Client: A phenylalanine sits in a loop of this CBS domain-containing protein from Bacillota, at the site my antibody Fv is meant to cover.

The target sequence: MNILVLLIPKSQVEFVEDTFTIRQTIEKMSHHHYSAIPVINGKGEYVGTIKEGDLLWYIKENCDLNYKNAEHICIKEINRIKDNIAINSRQTVEELLDLSMEQNFIPVVDDFNHFIGIVTRKSIIKYLIKNKN

The starting Fv: VH: QVQLVQSGAEVKKPGASVKVSCKASGYTFTSHGIVWVRQAPGQGLEWMGDLNPKNGETFYSENFKGRVTMTRDTSTSTVYMELSSLRSEDTAVYYCARDDYGILSFAHWGQGTLVTVSS VL: DIQMTQSPSSLSASVGDRVTITCQASQDIYKILSWYQQKPGKAPKLLIYYAASLEDGVPSRFSGSGSGQDYTLTISSLQPEDFATYYCLQYLDDDRTFGQGTKLEIK

Computed backbone of the complex, before any changes:
């Protein structure tokens, strides 16, 4: 099974660049009500996932951080607890089941680690339900 | 500025081989696949195969498997397509294009190379 | 291989007309389809990717639609520079296949 059939392509996915500030990232996640968001570098490569917990932990560790100071700190400086594991666009759906138990979304990359989109836990579950009797 | 510049037109006899080059610039050569597409006079576009410049892996169309060989030289950022056992129906313009996985399509193309096969 | 059938093979239209070109896939391609414009003596130019996403720098009079097996390219108000041949491409299968092309002549 080609995982591209489940793909939500990059053009339809909200993501942040690793040059985004903490403020920009919070605003984008808040606007879209996201608890986690993919991070891409300037070459279009997947570099990780920022989660609300990562941001909360950073704020807790930095007592003088405020909304204005958050304009000066790039998300590159945030320690990420656990990045969502990406899969290659040419892999099959079977590996997705194990990852879907761990991650709400699965980043999809090409052979060059370019971010091409995501597969969501919801879309995987809908696919499995549709393809059962 | 992504740019793909191909070698010049060629005239070949049936049974010969042709090797067309495609020099890439304006991006990291090993960061994207390269595809080859041909177009016979007055006809449509036909995908021939692709090459991964990072590791040299190739995948060929069944229509050309056994006659086509794609290679690359990372030191010159150049991909080559060689077609052997040429026939008159191989007369076509041969294009290279960059494989843009982020948009699942081919956004950057070379200028094309006319190969004429005549007796 | 996934077969791509374009309609019509050719058409003539006047400046300002609305033009529709269709592609039919032999199986569901899940919107993993792009549209290209090719002018005589030139390389193809990407117009639309993922069935409906407009490539940067392409005029907004170009639009794409469709799902499953049936896809459409629309030019809402034809301009003289739109004289060209148009191709669809399916990118789902590793054996990429183009439609046979639609030649658009402007009168």

Consultant: Every structure and binding outcome here comes from computation, with nothing measured. Numbering runs sequentially along each chain, and each variant is compared with the parent sequence, the best design so far.

Client: Heavy-chain Ser31 and His32 meet target His114, while light-chain Tyr30 and Ile32 touch target Val5 and Leu4. Does combining Ser31 to Arg, His32 to Leu, Tyr30 to Ile and Ile32 to Val sacrifice binding strength?

Consultant: Yes, predicted strength falls. No reliable pose emerges, so contacts cannot explain the loss.

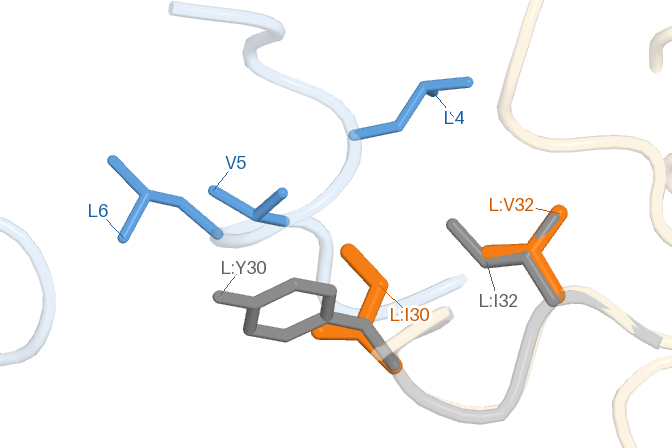
Light-chain Tyr30 to Ile and Ile32 to Val overlaid on the parent pose, old side chains gray, new orange, and target Leu4, Val5 and Leu6 blue. In every panel, a dashed line is a polar contact in that particular model; the text follows the consensus of the predictions, so the two can differ.

Client: Imagine heavy-chain Ser31 to Arg and Tyr101 to Arg, with light-chain Tyr30 to Phe. Tyr101 rests against target Asp110 and Ile116. How would affinity compare?

Consultant: Predicted affinity is lower, again without a dependable pose. Both variants share heavy-chain Arg31, but neither isolates it.

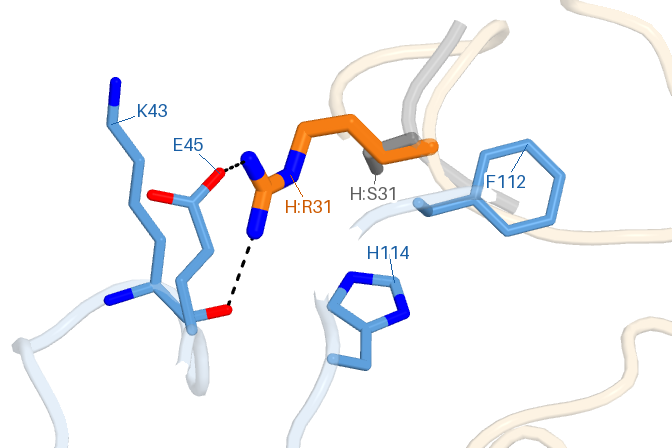
Heavy-chain Ser31 to Arg, with target Lys43, Glu45, Phe112 and His114.

Client: Say what heavy-chain His32 to Tyr and Tyr101 to Met do alongside light-chain Asp95 to Pro, where there is no steady contact.

Consultant: They greatly tighten the predicted interaction, and this becomes the parent sequence. Tyr32 keeps target His114, Met101 reaches target Ser89 besides Asp110 and Ile116, and light-chain Asp93 gains a hydrogen bond to target Asn2. Flexible methionine may fit better, and proline may steady its loop, but their contributions cannot be separated.

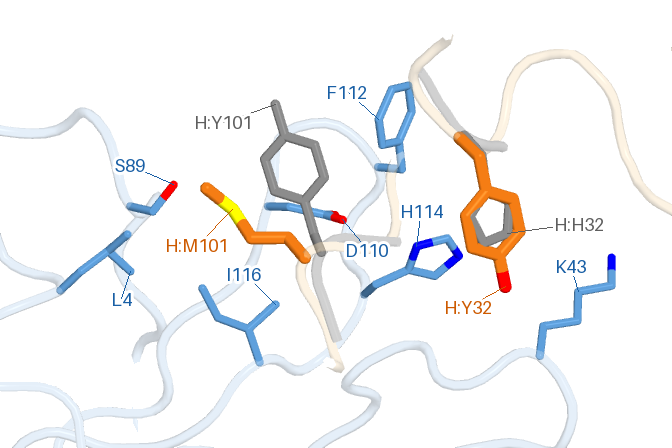
Heavy-chain Tyr101 to Met and His32 to Tyr, with target Ser89, Asp110, His114 and Ile116.

Client: Heavy-chain Gly102 grazes target Lys10, Phe115 and Ile116. Does Gly102 to Ser sacrifice strength?

Consultant: No, predicted strength improves, and serine is kept. It nestles against target Ile116, probably filling a small gap. Heavy-chain Leu104 also gains target Leu4, and light-chain Asp28 forms a salt bridge with target Lys130.

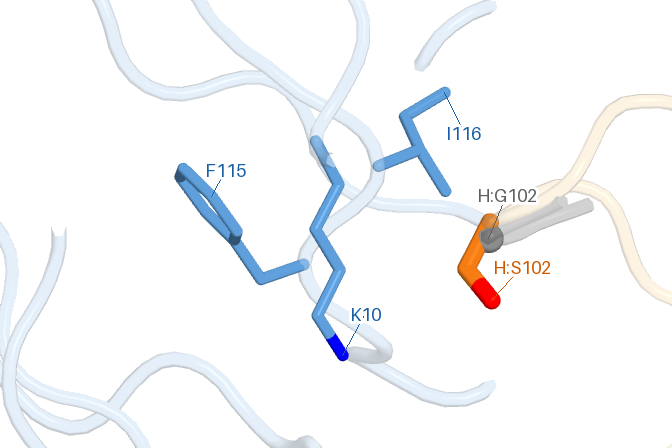
Heavy-chain Gly102 to Ser, with target Lys10, Phe115 and Ile116.

Client: Imagine only light-chain Asp94 to Glu, at a position lacking steady contact. How would affinity compare?

Consultant: It is predicted to be comparable, so the parent sequence stays. Glutamate finds no partner either, and light-chain Leu92 loses target Val5 without evident cost.

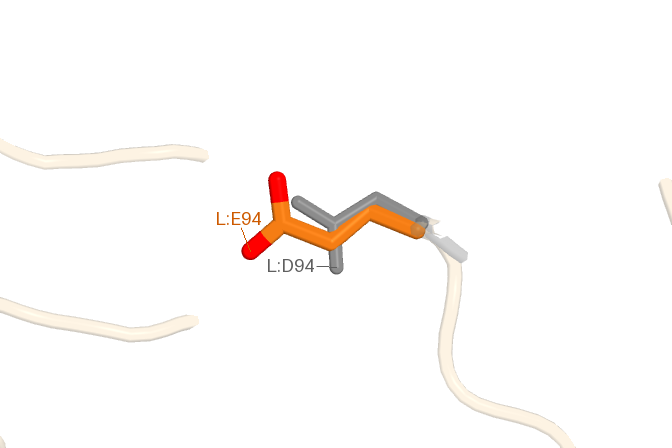
Light-chain Asp94 to Glu, with no target residue close enough to draw.

Client: Heavy-chain Thr30 skims target Phe112, Tyr32 contacts target His114, and Asn52 touches target Phe112 while hydrogen-bonding to target Asp111. Light-chain Asp93 bonds to target Asn2. Say what Thr30 to Val, Tyr32 to Trp, Asn52 to His and Asp93 to Ser do.

Consultant: They greatly loosen the modelled interaction. The Asn2 bond disappears, heavy-chain Lys54 leaves Phe112, and heavy-chain Glu57 loses its salt bridge to target Arg90. Larger rings may shift the heavy-chain loops, though no single replacement can be blamed.

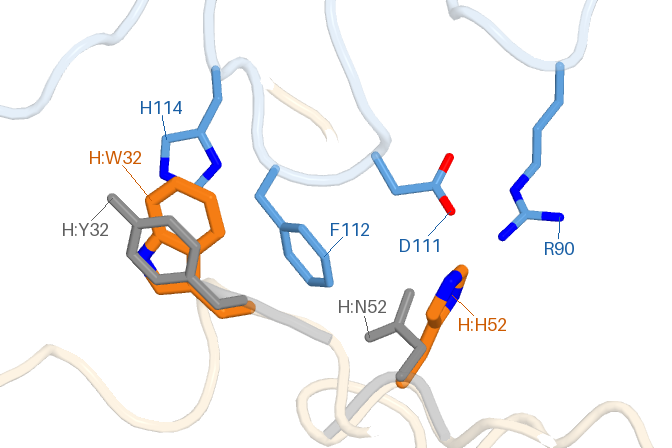
Heavy-chain Asn52 to His and Tyr32 to Trp, with target Arg90, Asp111, Phe112 and His114.

Client: Heavy-chain Ser31 makes a backbone hydrogen bond to target His114. Does Ser31 to Leu sacrifice strength?

Consultant: Yes, predicted binding weakens. The bond survives, so contacts leave this unexplained, though a preference for something small would also fit the arginine variants.

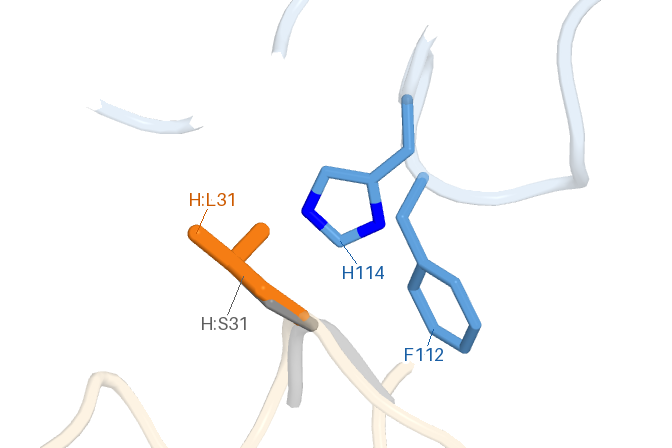
Heavy-chain Ser31 to Leu, with target Phe112 and His114.

Client: Light-chain Pro95 has no lasting target contact. How would affinity compare with Pro95 to Ala?

Consultant: Computed affinity is roughly unchanged, and proline stays. Light-chain Asp93 loses its bond to target Asn2, suggesting that neither the bond nor proline is essential.

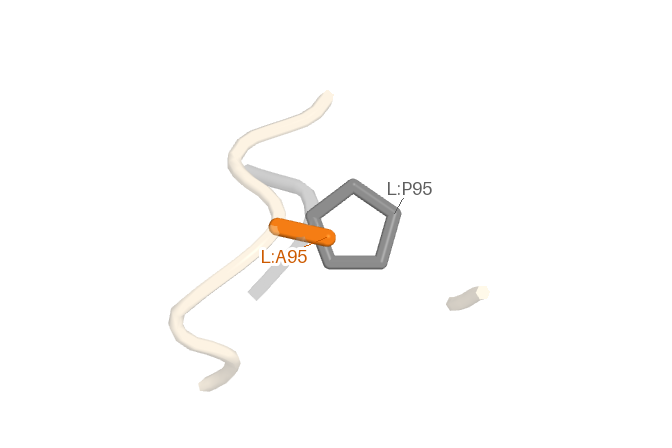
Light-chain Pro95 to Ala, with no target residue close enough to draw.

Client: Heavy-chain Glu57 pairs with target Arg90, and heavy-chain Ser102 touches target Ile116. Light-chain Ile32 meets target Leu4, while light-chain Ala52 has no steady partner. Say what Glu57 to Lys, Ser102 to Pro, Ile32 to Leu and Ala52 to Phe do.

Consultant: They sharply loosen the predicted interaction, leaving no trustworthy pose. Proline might distort CDR-H3, but that is conjecture.

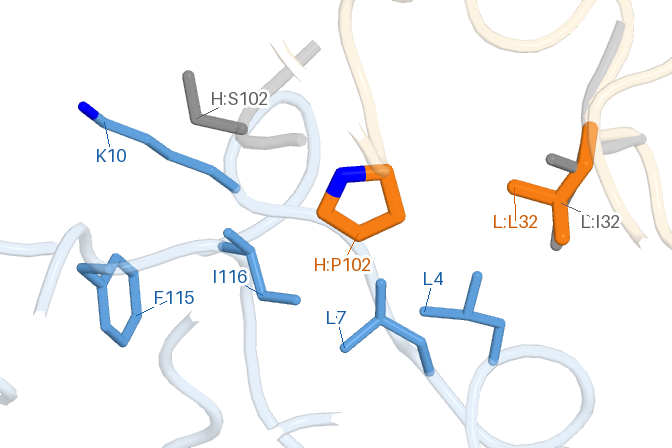
Heavy-chain Ser102 to Pro and light-chain Ile32 to Leu overlaid on the parent pose, with target Leu4, Leu7 and Ile116.

Client: Light-chain Tyr30 lies against target Val5 and Tyr127. Does Tyr30 to Lys sacrifice strength?

Consultant: No, predicted strength is preserved, and the parent sequence stands. Lysine keeps Val5, probably through its hydrocarbon stem, although the Tyr127 contact and the salt bridge to target Lys130 disappear.

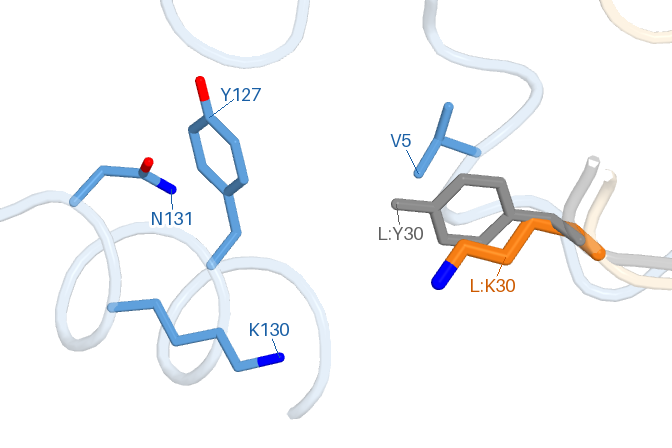
Light-chain Tyr30 to Lys, with target Val5, Tyr127 and Lys130.

Client: Imagine heavy-chain Glu57 to Lys alone. The glutamate pairs with target Arg90 but also sits near target Asp111. How would affinity compare?

Consultant: Expected affinity is comparable, so glutamate remains. Lysine faces a like charge in Arg90, but removing the repulsion with Asp111 may compensate.

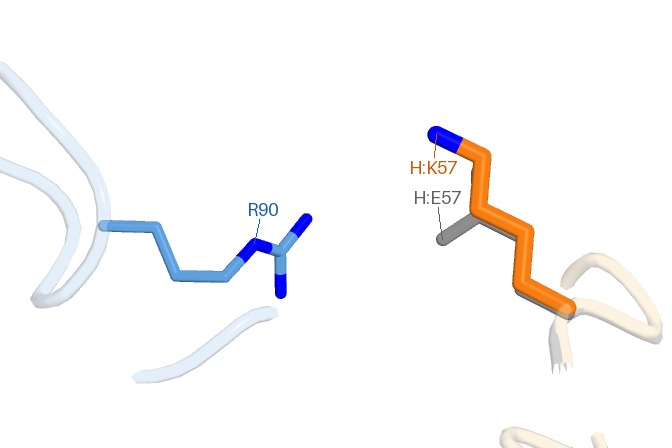
Heavy-chain Glu57 to Lys, with target Arg90.

Client: Heavy-chain Met101 rests on target Asp110 and Ile116. Say what Met101 to Trp does.

Consultant: It loosens the predicted interaction. Tryptophan adds contacts with target Leu4 and Ser89, yet the salt bridges to target Arg90 and Lys130 vanish. Its rigid bulk may disturb the wider fit.

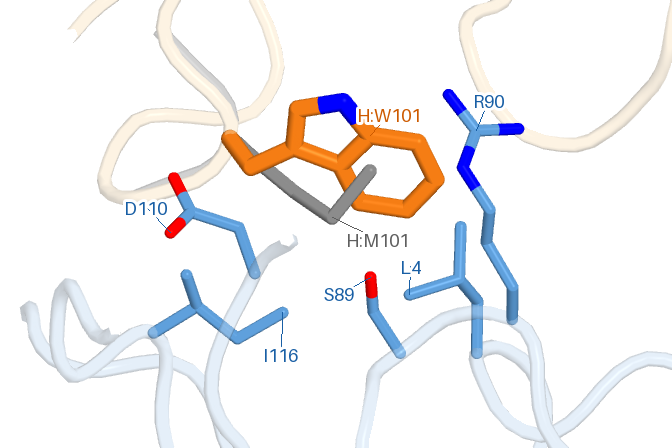
Heavy-chain Met101 to Trp, with target Leu4, Ser89, Asp110 and Ile116.

Client: Heavy-chain Tyr32 leans on target His114. Does Tyr32 to Met sacrifice strength?

Consultant: Yes, modelled strength drops. Methionine still touches His114, but a flat aromatic ring probably suits the imidazole better.

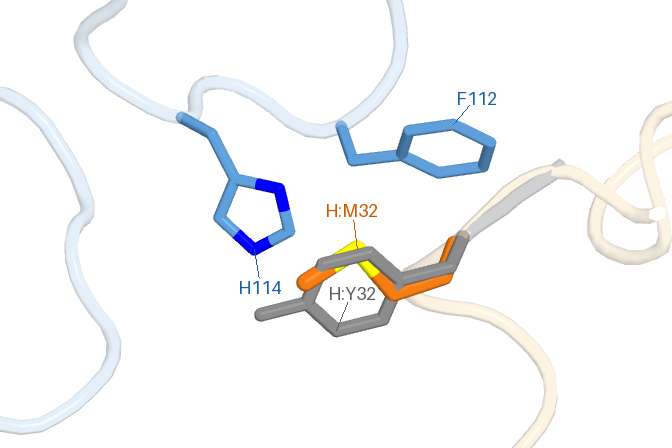
Heavy-chain Tyr32 to Met, with target Phe112 and His114.

Client: Imagine heavy-chain Ile103 to Leu and Ser105 to Ala, with light-chain Ser53 to Val and Asp94 to Glu. Ser53 brushes target Ser11, and the others lack steady contacts. How would affinity compare?

Consultant: Predicted affinity is higher, and all four enter the parent sequence. Val53 settles against Ser11, while the salt bridge to target Arg90 is lost. Valine's packing may help, but so may changes in loop shape.

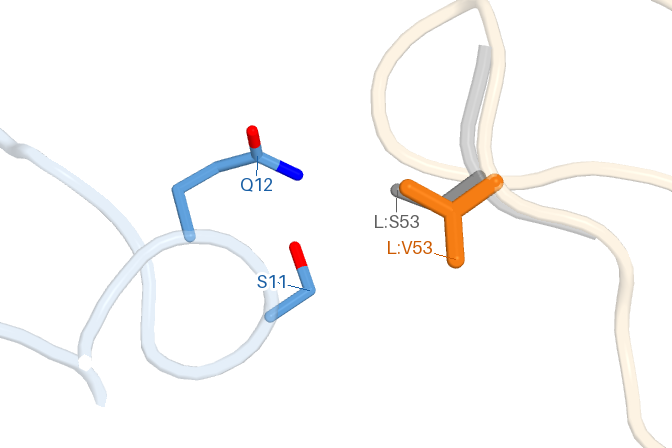
Light-chain Ser53 to Val, with target Ser11 and Gln12.

Client: Heavy-chain Gly33 grazes target Phe112. Light-chain Val53 contacts target Ser11, and light-chain Leu92 touches target Leu4 and makes a backbone hydrogen bond to target Asn2. Say what Gly33 to Asp, Val53 to Leu and Leu92 to Phe do.

Consultant: They greatly loosen the computed interaction. Asp33 presses on Phe112 and Phe92 gains contacts, but Leu53 scarcely reaches Ser11. Heavy-chain Asn52 and Ser102 lose target Asp111 and Ile116 respectively, and light-chain Asp93 loses Asn2. Added bulk, or a charge against phenylalanine, could be responsible.

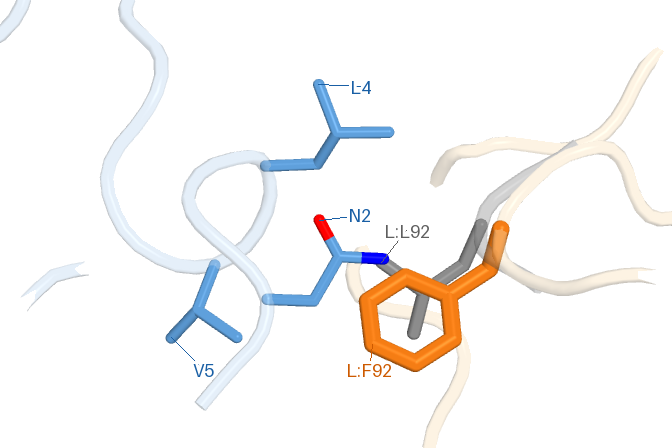
Light-chain Leu92 to Phe, with target Asn2, Leu4 and Val5.

Client: Heavy-chain Asn52 engages target Asp111 and Phe112, heavy-chain Met101 covers target Ser89, Asp110 and Ile116, and light-chain Ile32 meets target Leu4. Do Asn52 to Lys, Met101 to Lys and Ile32 to Tyr sacrifice strength?

Consultant: Yes, predicted strength falls. Lys52 pairs with Asp111 but approaches target Arg90, and the tyrosine hydrogen-bonds to the target backbone at Leu4 and Leu7. The lysines give up Phe112 and Ile116, suggesting that the polar gains cannot repay lost hydrophobic packing.

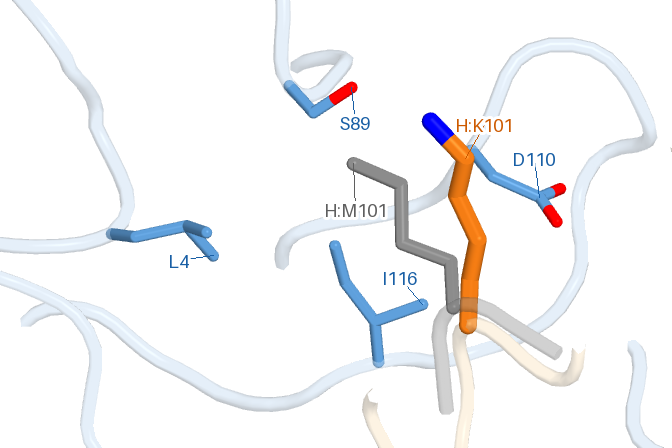
Heavy-chain Met101 to Lys, with target Leu4, Ser89, Asp110 and Ile116.

Client: Light-chain Tyr30 touches target Val5. With only Tyr30 to Phe, how would affinity compare?

Consultant: Predicted affinity is about the same, so tyrosine stays. Phenylalanine keeps Val5, and the hydroxyl seems dispensable.

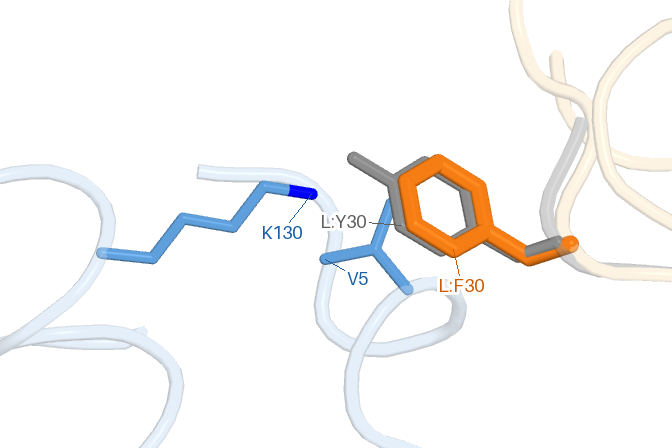
Light-chain Tyr30 to Phe, with target Val5 and Lys130.

Client: Which design comes out best?

Consultant: The one carrying heavy-chain Tyr32, Met101, Ser102, Leu103 and Ala105 with light-chain Val53, Glu94 and Pro95. It is predicted to bind far better than the start, with a confidently modelled interface.

Its sequence: VH: QVQLVQSGAEVKKPGASVKVSCKASGYTFTSYGIVWVRQAPGQGLEWMGDLNPKNGETFYSENFKGRVTMTRDTSTSTVYMELSSLRSEDTAVYYCARDDMSLLAFAHWGQGTLVTVSS VL: DIQMTQSPSSLSASVGDRVTITCQASQDIYKILSWYQQKPGKAPKLLIYYAAVLEDGVPSRFSGSGSGQDYTLTISSLQPEDFATYYCLQYLDEPRTFGQGTKLEIK

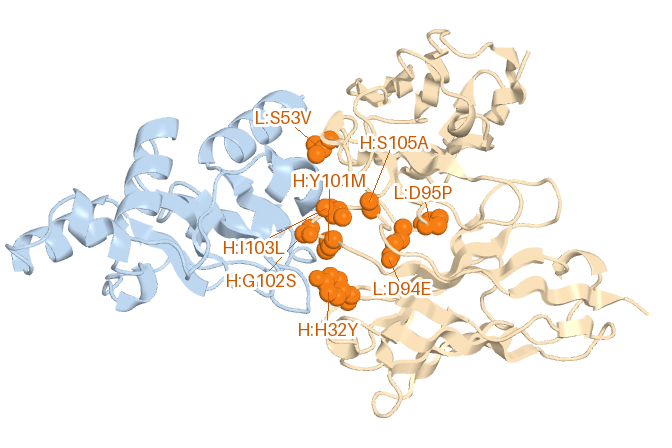
The final complex, target pale blue and binder pale orange, with side chains that differ from the start as orange spheres.

Client: What does this target want from a binder?

Consultant: The predictions favor close packing without excess bulk. On the heavy chain, that means small Ser31 and aromatic Tyr32 at target His114, neutral Asn52 at target Asp111 and Phe112, and flexible Met101 with small Ser102 at target Ile116. On the light chain, they favor aliphatic Ile32 and Leu92 at target Leu4 and Val53 at target Ser11, although these, like heavy-chain Asn52, are only varied in groups.

Light-chain positions 30, 94 and 95 and heavy-chain position 57 tolerate the single replacements tried. The predictions discourage enlarging heavy-chain Ser31, removing the ring of heavy-chain Tyr32, putting tryptophan at heavy-chain position 101 and, less certainly, trading hydrophobic contacts for positive charges beside the target's aspartates.